Engineer: The target is a DUF2853 family protein, with this sequence: MADTDWSEDVKKYVPDADDNAIAGIVRHCGIALQSRDASLVSFTDKSELERVREKFLKKKLGLSMSDAELDGAIATIGDKLKDVRNKNRVTVYYLLADHFGKLSDFA

The starting minibinder is: SAYEITFQLLRNYEQGILDEKDVADFLKKFTPAQLRAFLENLRAHPGKASDAAAAEKVMGLVEKQIAQ

Here is the predicted structure of the unmutated complex.
Amino acid sequence: MADTDWSEDVKKYVPDADDNAIAGIVRHCGIALQSRDASLVSFTDKSELERVREKFLKKKLGLSMSDAELDGAIATIGDKLKDVRNKNRVTVYYLLADHFGKLSDFA
Amino acid sequence: SAYEITFQLLRNYEQGILDEKDVADFLKKFTPAQLRAFLENLRAHPGKASDAAAAEKVMGLVEKQIAQ
């Protein structure tokens, strides 16, 4: 539980993923990673995706695109993960930060 | 440490990573002594909250768990 290797899942999608950025995203997610439900992102939960857009994309990453553009990016990441039942928050956040060129904010 | 847990929990709620139910469920893992320490930390350090309403909500959830 406390020793979960979050980088292993990220690297399934980005084999050369930046370990420093992964560690930074792990720190950002904090204690939520100790909760099974909070360590995952539900792409069918509208309120959760709104929080990802407002709190992560807008507030943490500083993005100012329209809601439609940000929602589109979230959907794109969700589509990359559609064959995986449990979508790790670390992986979702890594892919979103990578999508917007914001990985250096975490390294 | 109880201090670190307190403010990671508050931060995760403010970040929208944890909603009210997630916080309530997370608090079930702790002893009454730990929960009282979380509450004391929140009361002693109001400046650690970026959102006073969020801090009030988290304090309420801790109090509710202690009462159970």

Analyst: All structures and binding changes here are computed predictions, not measurements.

Engineer: What does Arg11Trp do in the binder's first helix?

Analyst: Predicted affinity stays about the same, so the parent sequence keeps Arg11. Arginine hydrogen-bonds to the backbone of target Arg27 and His28. Tryptophan keeps the His28 bond and lies against that residue, but the Arg27 bond goes, as does the bond from binder Asn12 to the backbone of target Ile31. The added packing may offset those losses.

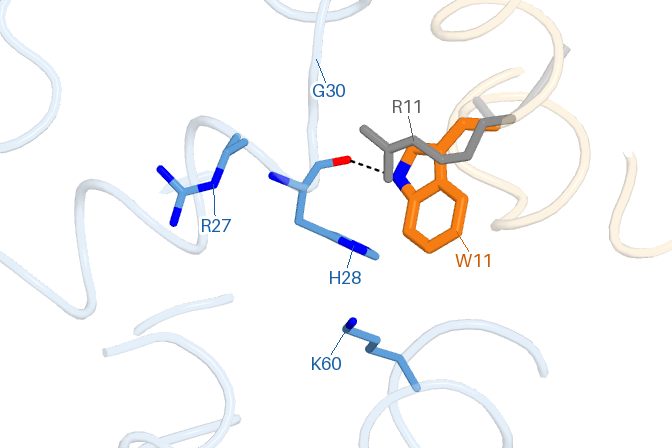
Arg11Trp, with the old side chain in gray, the new one in orange, and target Arg27, His28, Gly30 and Lys60 in blue. In every panel, a dashed line is a polar contact in that particular model; the text goes by what most predictions agree on, which may be fewer bonds.

Engineer: How about Gly16Tyr, in the loop after that helix?

Analyst: This mutant is predicted to bind far more weakly. The backbone of Gly16 hydrogen-bonds to target Arg51, whereas with tyrosine the binder cannot be placed reliably. The ring may not fit, or the loop may need a backbone shape that glycine adopts most easily.

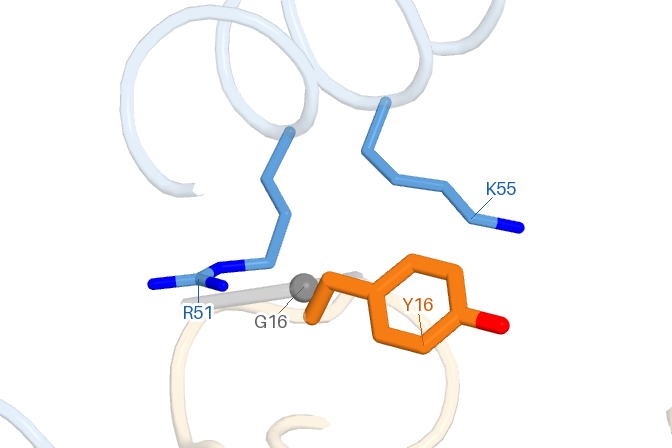
Gly16Tyr on the binder, with target Arg51 and Lys55.

Engineer: And Gly16Asp at the same position?

Analyst: Predicted affinity falls sharply, and Gly16 stays. Aspartate could in principle pair with target Arg51, yet no dependable complex emerges. Since a small acid and a large aromatic both fare badly, the position probably needs glycine's flexibility or lack of bulk.

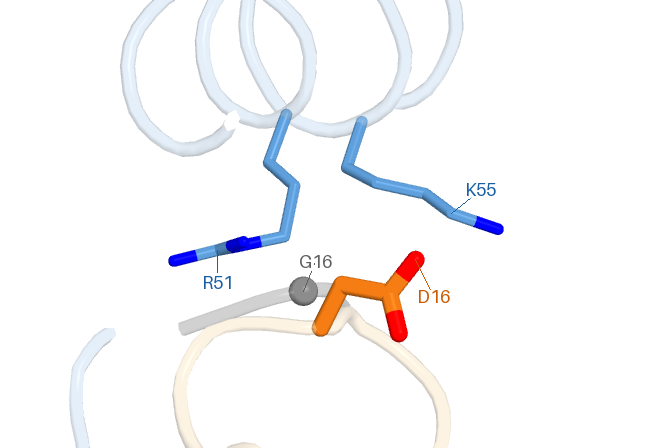
Gly16Asp on the binder, with target Arg51 and Lys55.

Engineer: What happens with Gln8Arg in the first helix?

Analyst: It is expected to make little difference and is not kept. Both side chains rest against target Ile31, but arginine lacks glutamine's hydrogen bond to that residue's backbone. Binder Arg11 also loses its bond to the backbone of target Arg27, which suggests that neither bond is essential.

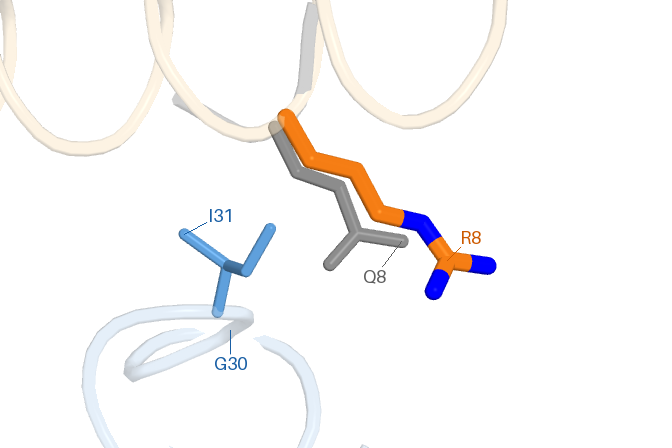
Gln8Arg shown with target Gly30 and Ile31.

Engineer: And Ile5Trp, a turn earlier in that helix?

Analyst: Predicted affinity is essentially unchanged, so Ile5 remains. Isoleucine only grazes target Ile31, while the larger tryptophan packs against it. Meanwhile binder Gln8 loses its hydrogen bond to the backbone of that residue, so the mutant may simply exchange one modest interaction for another.

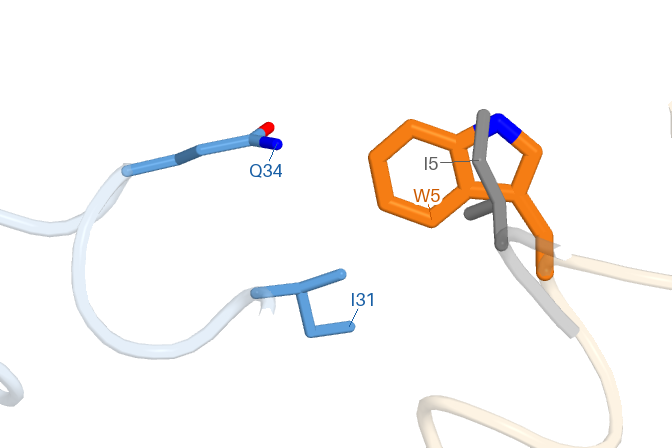
Ile5Trp shown with target Ile31 and Gln34.

Engineer: What about Ile17Lys in the loop?

Analyst: That is expected to hurt badly, and Ile17 stays. Isoleucine sits against target Cys29 and Arg89, and the lysine mutant has no trustworthy bound arrangement. A likely reason is that lysine brings a positive charge into a spot suited to nonpolar packing, close to an already positive arginine.

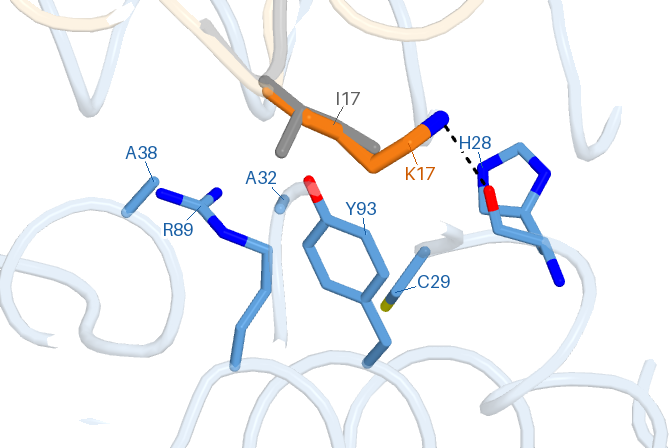
Ile17Lys with surrounding target residues, including His28, Cys29, Ala32 and Arg89.

Engineer: How does Gln15Asp fare, at the end of the first helix?

Analyst: It is predicted to bind more tightly and becomes the parent sequence. Aspartate lies against target His28 just as glutamine does, and binder Gln8 loses its bond to the backbone of target Ile31. Those contacts do not explain the gain, although a negative charge might suit the target's nearby lysines.

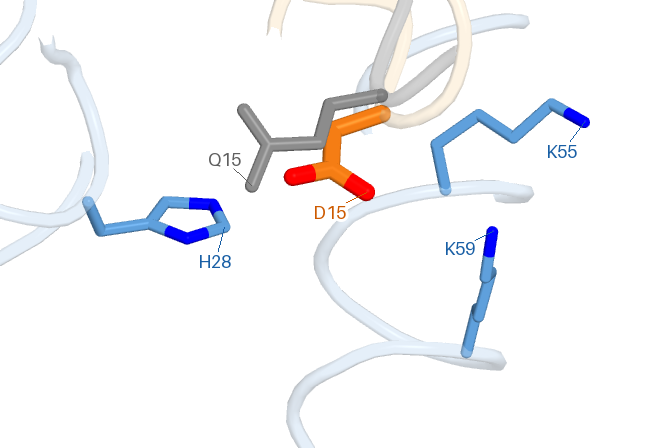
Gln15Asp shown with target His28, Lys55 and Lys59.

Engineer: On that parent sequence, what does Asp19Ser do in the loop?

Analyst: Predicted affinity rises, and Ser19 is carried forward. Aspartate packs against target Arg51 and forms a salt bridge with it, while serine hardly reaches it. Elsewhere, binder Asn12 gains packing against target Ile31. Giving up the salt bridge may let the binder settle better along its first helix, so an attractive charge pair need not benefit the whole interface.

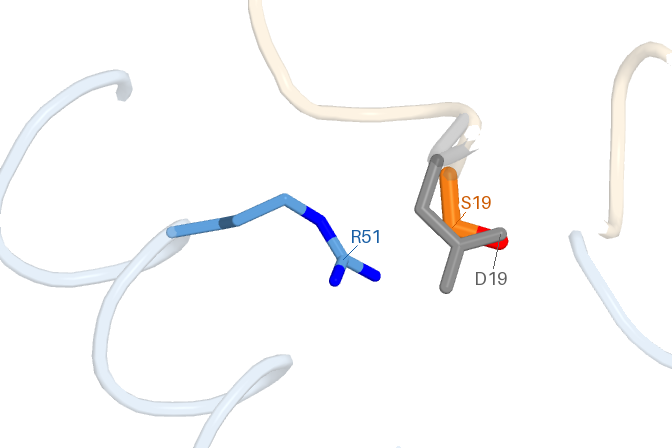
Asp19Ser on the binder, with target Arg51.

Engineer: With Ser19 in place, what does the reversal Asp15Gln do?

Analyst: Predicted binding is about level, and the parent sequence keeps Asp15. In this background the aspartate has a salt bridge to target Lys59. Glutamine loses it but still lies against target His28, and binder Asn12 loses its packing on target Ile31. The bridge apparently adds little here.

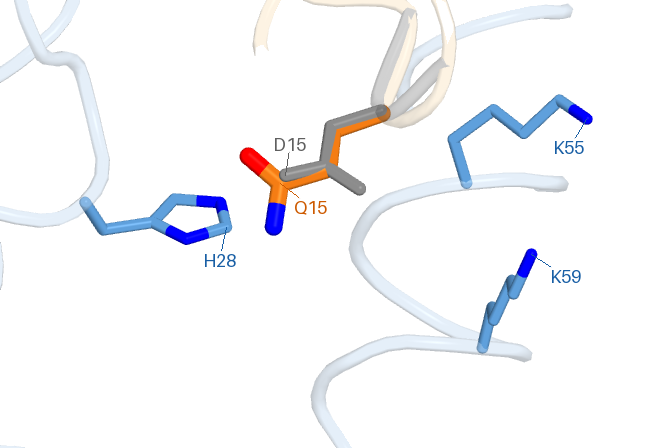
Asp15Gln shown with target His28, Lys55 and Lys59.

Engineer: What about Leu18Met in the loop?

Analyst: Predicted affinity increases, making this the parent sequence. Leucine contacts target Ala32, and methionine reaches both Ala32 and Ala38. Its longer, flexible side chain plausibly fits better across these small nonpolar residues. Contacts with target Ile31 shift too: binder Gln8 regains its hydrogen bond to that backbone, while binder Asn12 loses both its bond and its packing there.

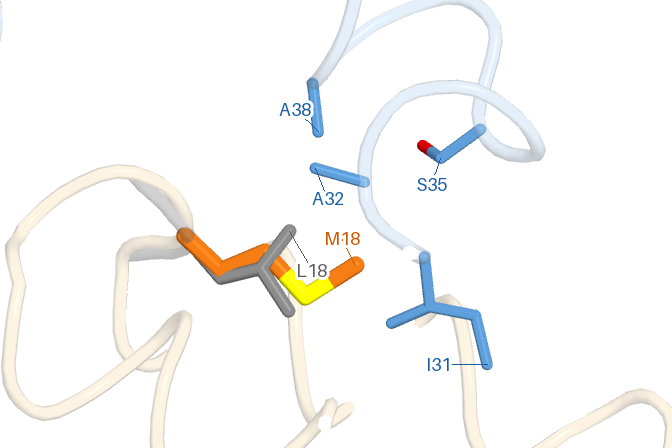
Leu18Met shown with target Ile31, Ala32, Ser35 and Ala38.

Engineer: And Ser19Gln, next door?

Analyst: The mutant is predicted to bind more weakly, so Ser19 stays. Glutamine packs against target Arg51, which serine only brushes. Binder Ile17 gains contact with target Ala32, and binder Lys29 gains a hydrogen bond to target Gln34. However, binder Asp15 comes away from target His28, and Ile17 from target His28 and Cys29. Leaning on Arg51 may pull the loop out of a more useful position.

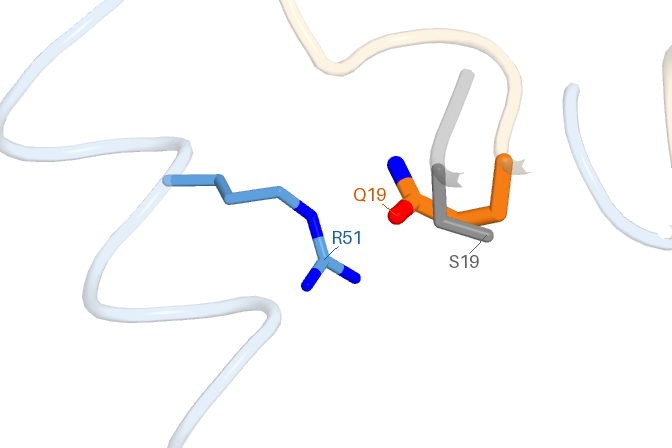
Ser19Gln on the binder, with target Arg51.

Engineer: What does Leu9Met do in the first helix?

Analyst: Predicted affinity decreases, and the mutation is dropped. Leucine and methionine each make only glancing contact with target Ile31, so the contacts offer no explanation. Leucine might matter for the binder's own fold.

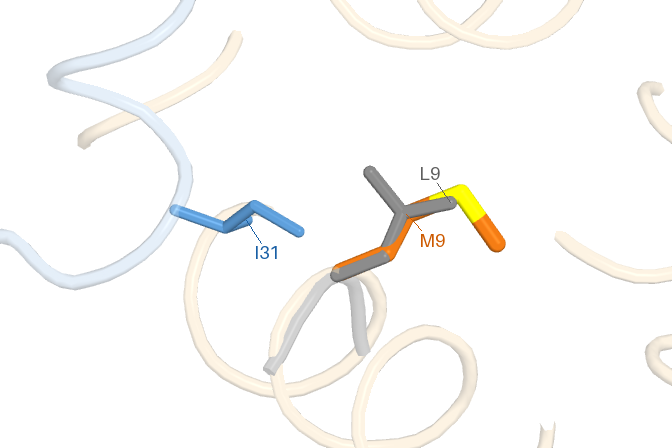
Leu9Met on the binder, with target Ile31.

Engineer: How about Asp22Phe, in the second helix?

Analyst: It is expected to hurt, so Asp22 remains. Aspartate touches target Ala38, while phenylalanine covers both Asp37 and Ala38, and binder Phe26 gains contact with target Ser35. The extra packing does not account for a loss. Possibly it is costly to shield the charged Asp37 from water with a nonpolar ring.

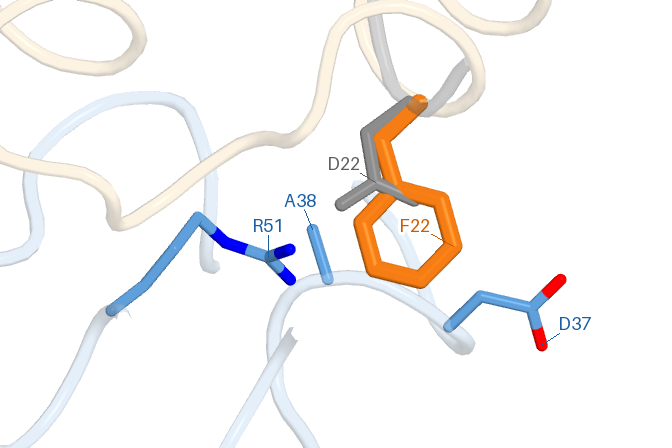
Asp22Phe shown with target Asp37, Ala38 and Arg51.

Engineer: What does Asp15Gln do now that the parent sequence has Met18?

Analyst: Predicted affinity hardly moves, and Asp15 is retained. Aspartate's packing on target His28 and salt bridge to Lys59 give way to faint contacts with target His28 and Lys55. Binder Ile17 also loses contact with target Arg89. The rest of the interface seems able to absorb these losses.

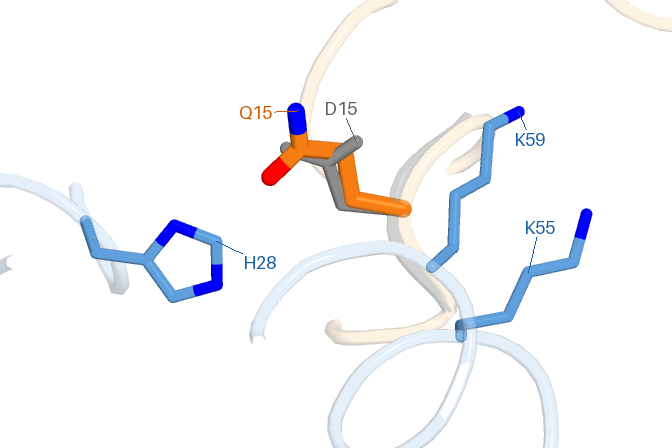
Asp15Gln on the binder, with target His28, Lys55 and Lys59.

Engineer: And Asn12Val in the first helix?

Analyst: This mutant is predicted to bind more tightly and takes over as the parent sequence. Asparagine hydrogen-bonds to the backbone of target Cys29, whereas valine nestles against target Ile31 and Ala32. Binder Ile17 also gains contact with Ala32, though binder Gln8 loses its bond to the Ile31 backbone. This patch appears to reward a compact nonpolar side chain, which avoids the cost of stripping water from an amide.

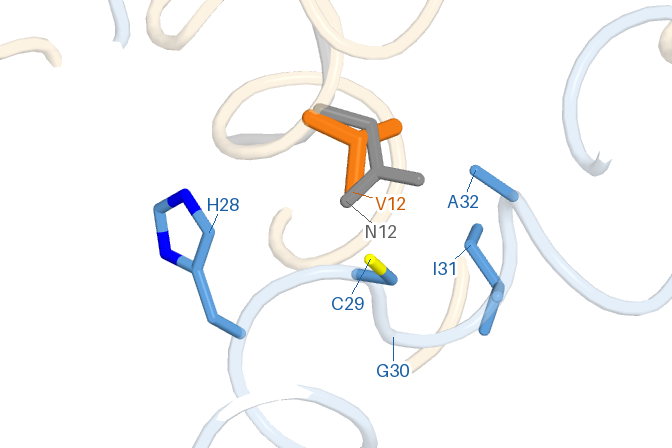
Asn12Val with nearby target residues, including Cys29, Ile31 and Ala32.

Engineer: What happens with Ser19Asn in the loop?

Analyst: There is no real change in predicted affinity, and Ser19 stays. Like serine, asparagine only skims target Arg51, although binder Met18 loses its contact with target Ala38. This fits the idea that position 19 does best when it leaves Arg51 largely alone, since aspartate and glutamine both press against it and fare worse than serine.

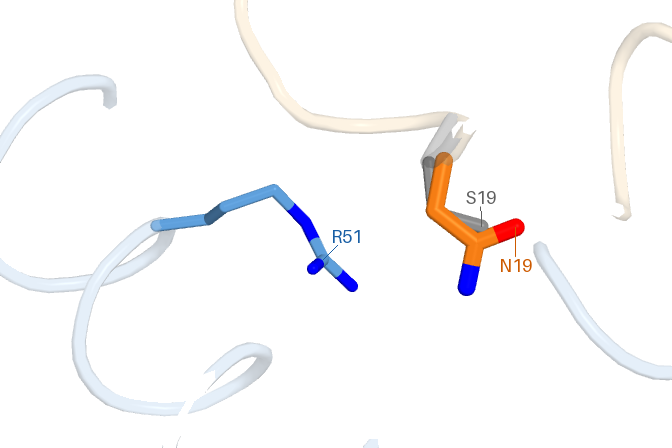
Ser19Asn on the binder, with target Arg51.

Engineer: And Asp15Gln with Val12 present?

Analyst: It is again predicted to bind about as well, so the parent sequence is unchanged. Glutamine preserves the packing against target His28 and gives up the salt bridge to Lys59. Aspartate's earlier advantage therefore seems to depend on the surrounding sequence.

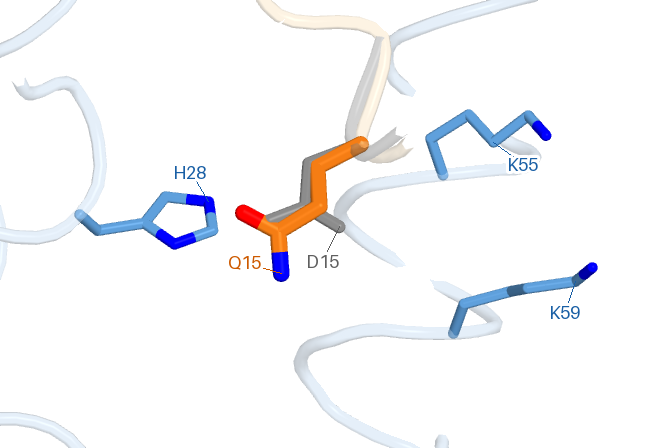
Asp15Gln alongside target His28, Lys55 and Lys59.

Engineer: What does Met18Lys do in the loop?

Analyst: Predicted affinity falls steeply, and Met18 is kept. Methionine spans target Ala32 and Ala38, but with lysine the binder's placement is too uncertain to describe contacts. Both side chains are long and flexible, so the probable cause is a charge on a nonpolar patch that accepts leucine or methionine.

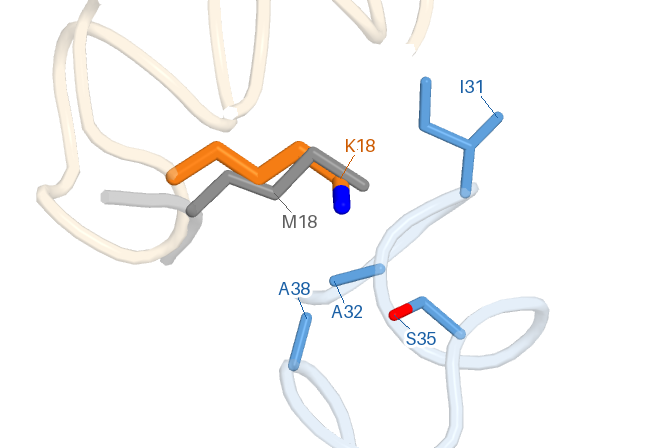
Met18Lys shown with target Ile31, Ala32, Ser35 and Ala38.

Engineer: Which design ranks highest overall?

Analyst: The one combining Asn12Val, Gln15Asp, Leu18Met and Asp19Ser. It is predicted to bind far more tightly than the start, with a confidently modelled interface.

Its sequence is: SAYEITFQLLRVYEDGIMSEKDVADFLKKFTPAQLRAFLENLRAHPGKASDAAAAEKVMGLVEKQIAQ

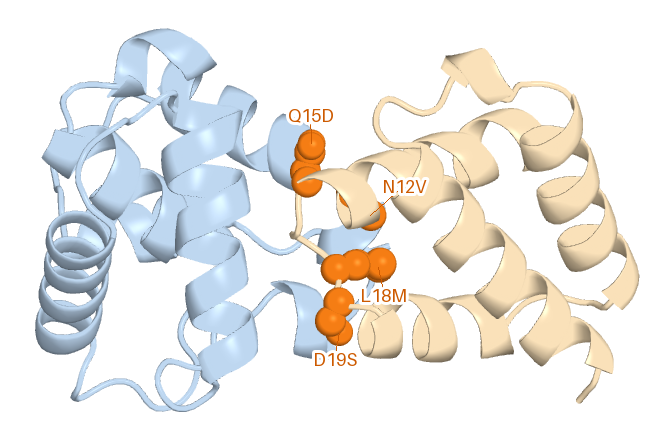
The whole final complex, with the target in pale blue, the binder in pale orange and the side chains that differ from the start as orange spheres.

Engineer: What does this target want from a binder?

Analyst: The predictions favor a nonpolar center built from the binder's first helix and loop. That means a compact valine at position 12 against target Ile31 and Ala32, isoleucine at 17 against target His28, Cys29, Ala32 and Arg89, and methionine at 18 across target Ala32 and Ala38. They also favor glycine at 16, whose backbone bonds to target Arg51, and a small neutral residue such as serine or asparagine at 19.

Around that center, binder Gln8 and Phe26 rest on target Ile31, and binder Arg11 bonds to the backbone of target Arg27 and His28. Binder positions 5, 8 and 11 each tolerate the larger residue tried. Binder Asp15 pairs with target Lys59, but glutamine does about as well once Ser19 is present.

The predictions argue most strongly against lysine at binder position 17 or 18 and against replacing Gly16. They also disfavor aspartate or glutamine at 19, phenylalanine at 22 and methionine at 9. Overall, they favor a close nonpolar fit around target Ala32 over extra bulk or salt bridges at the edges.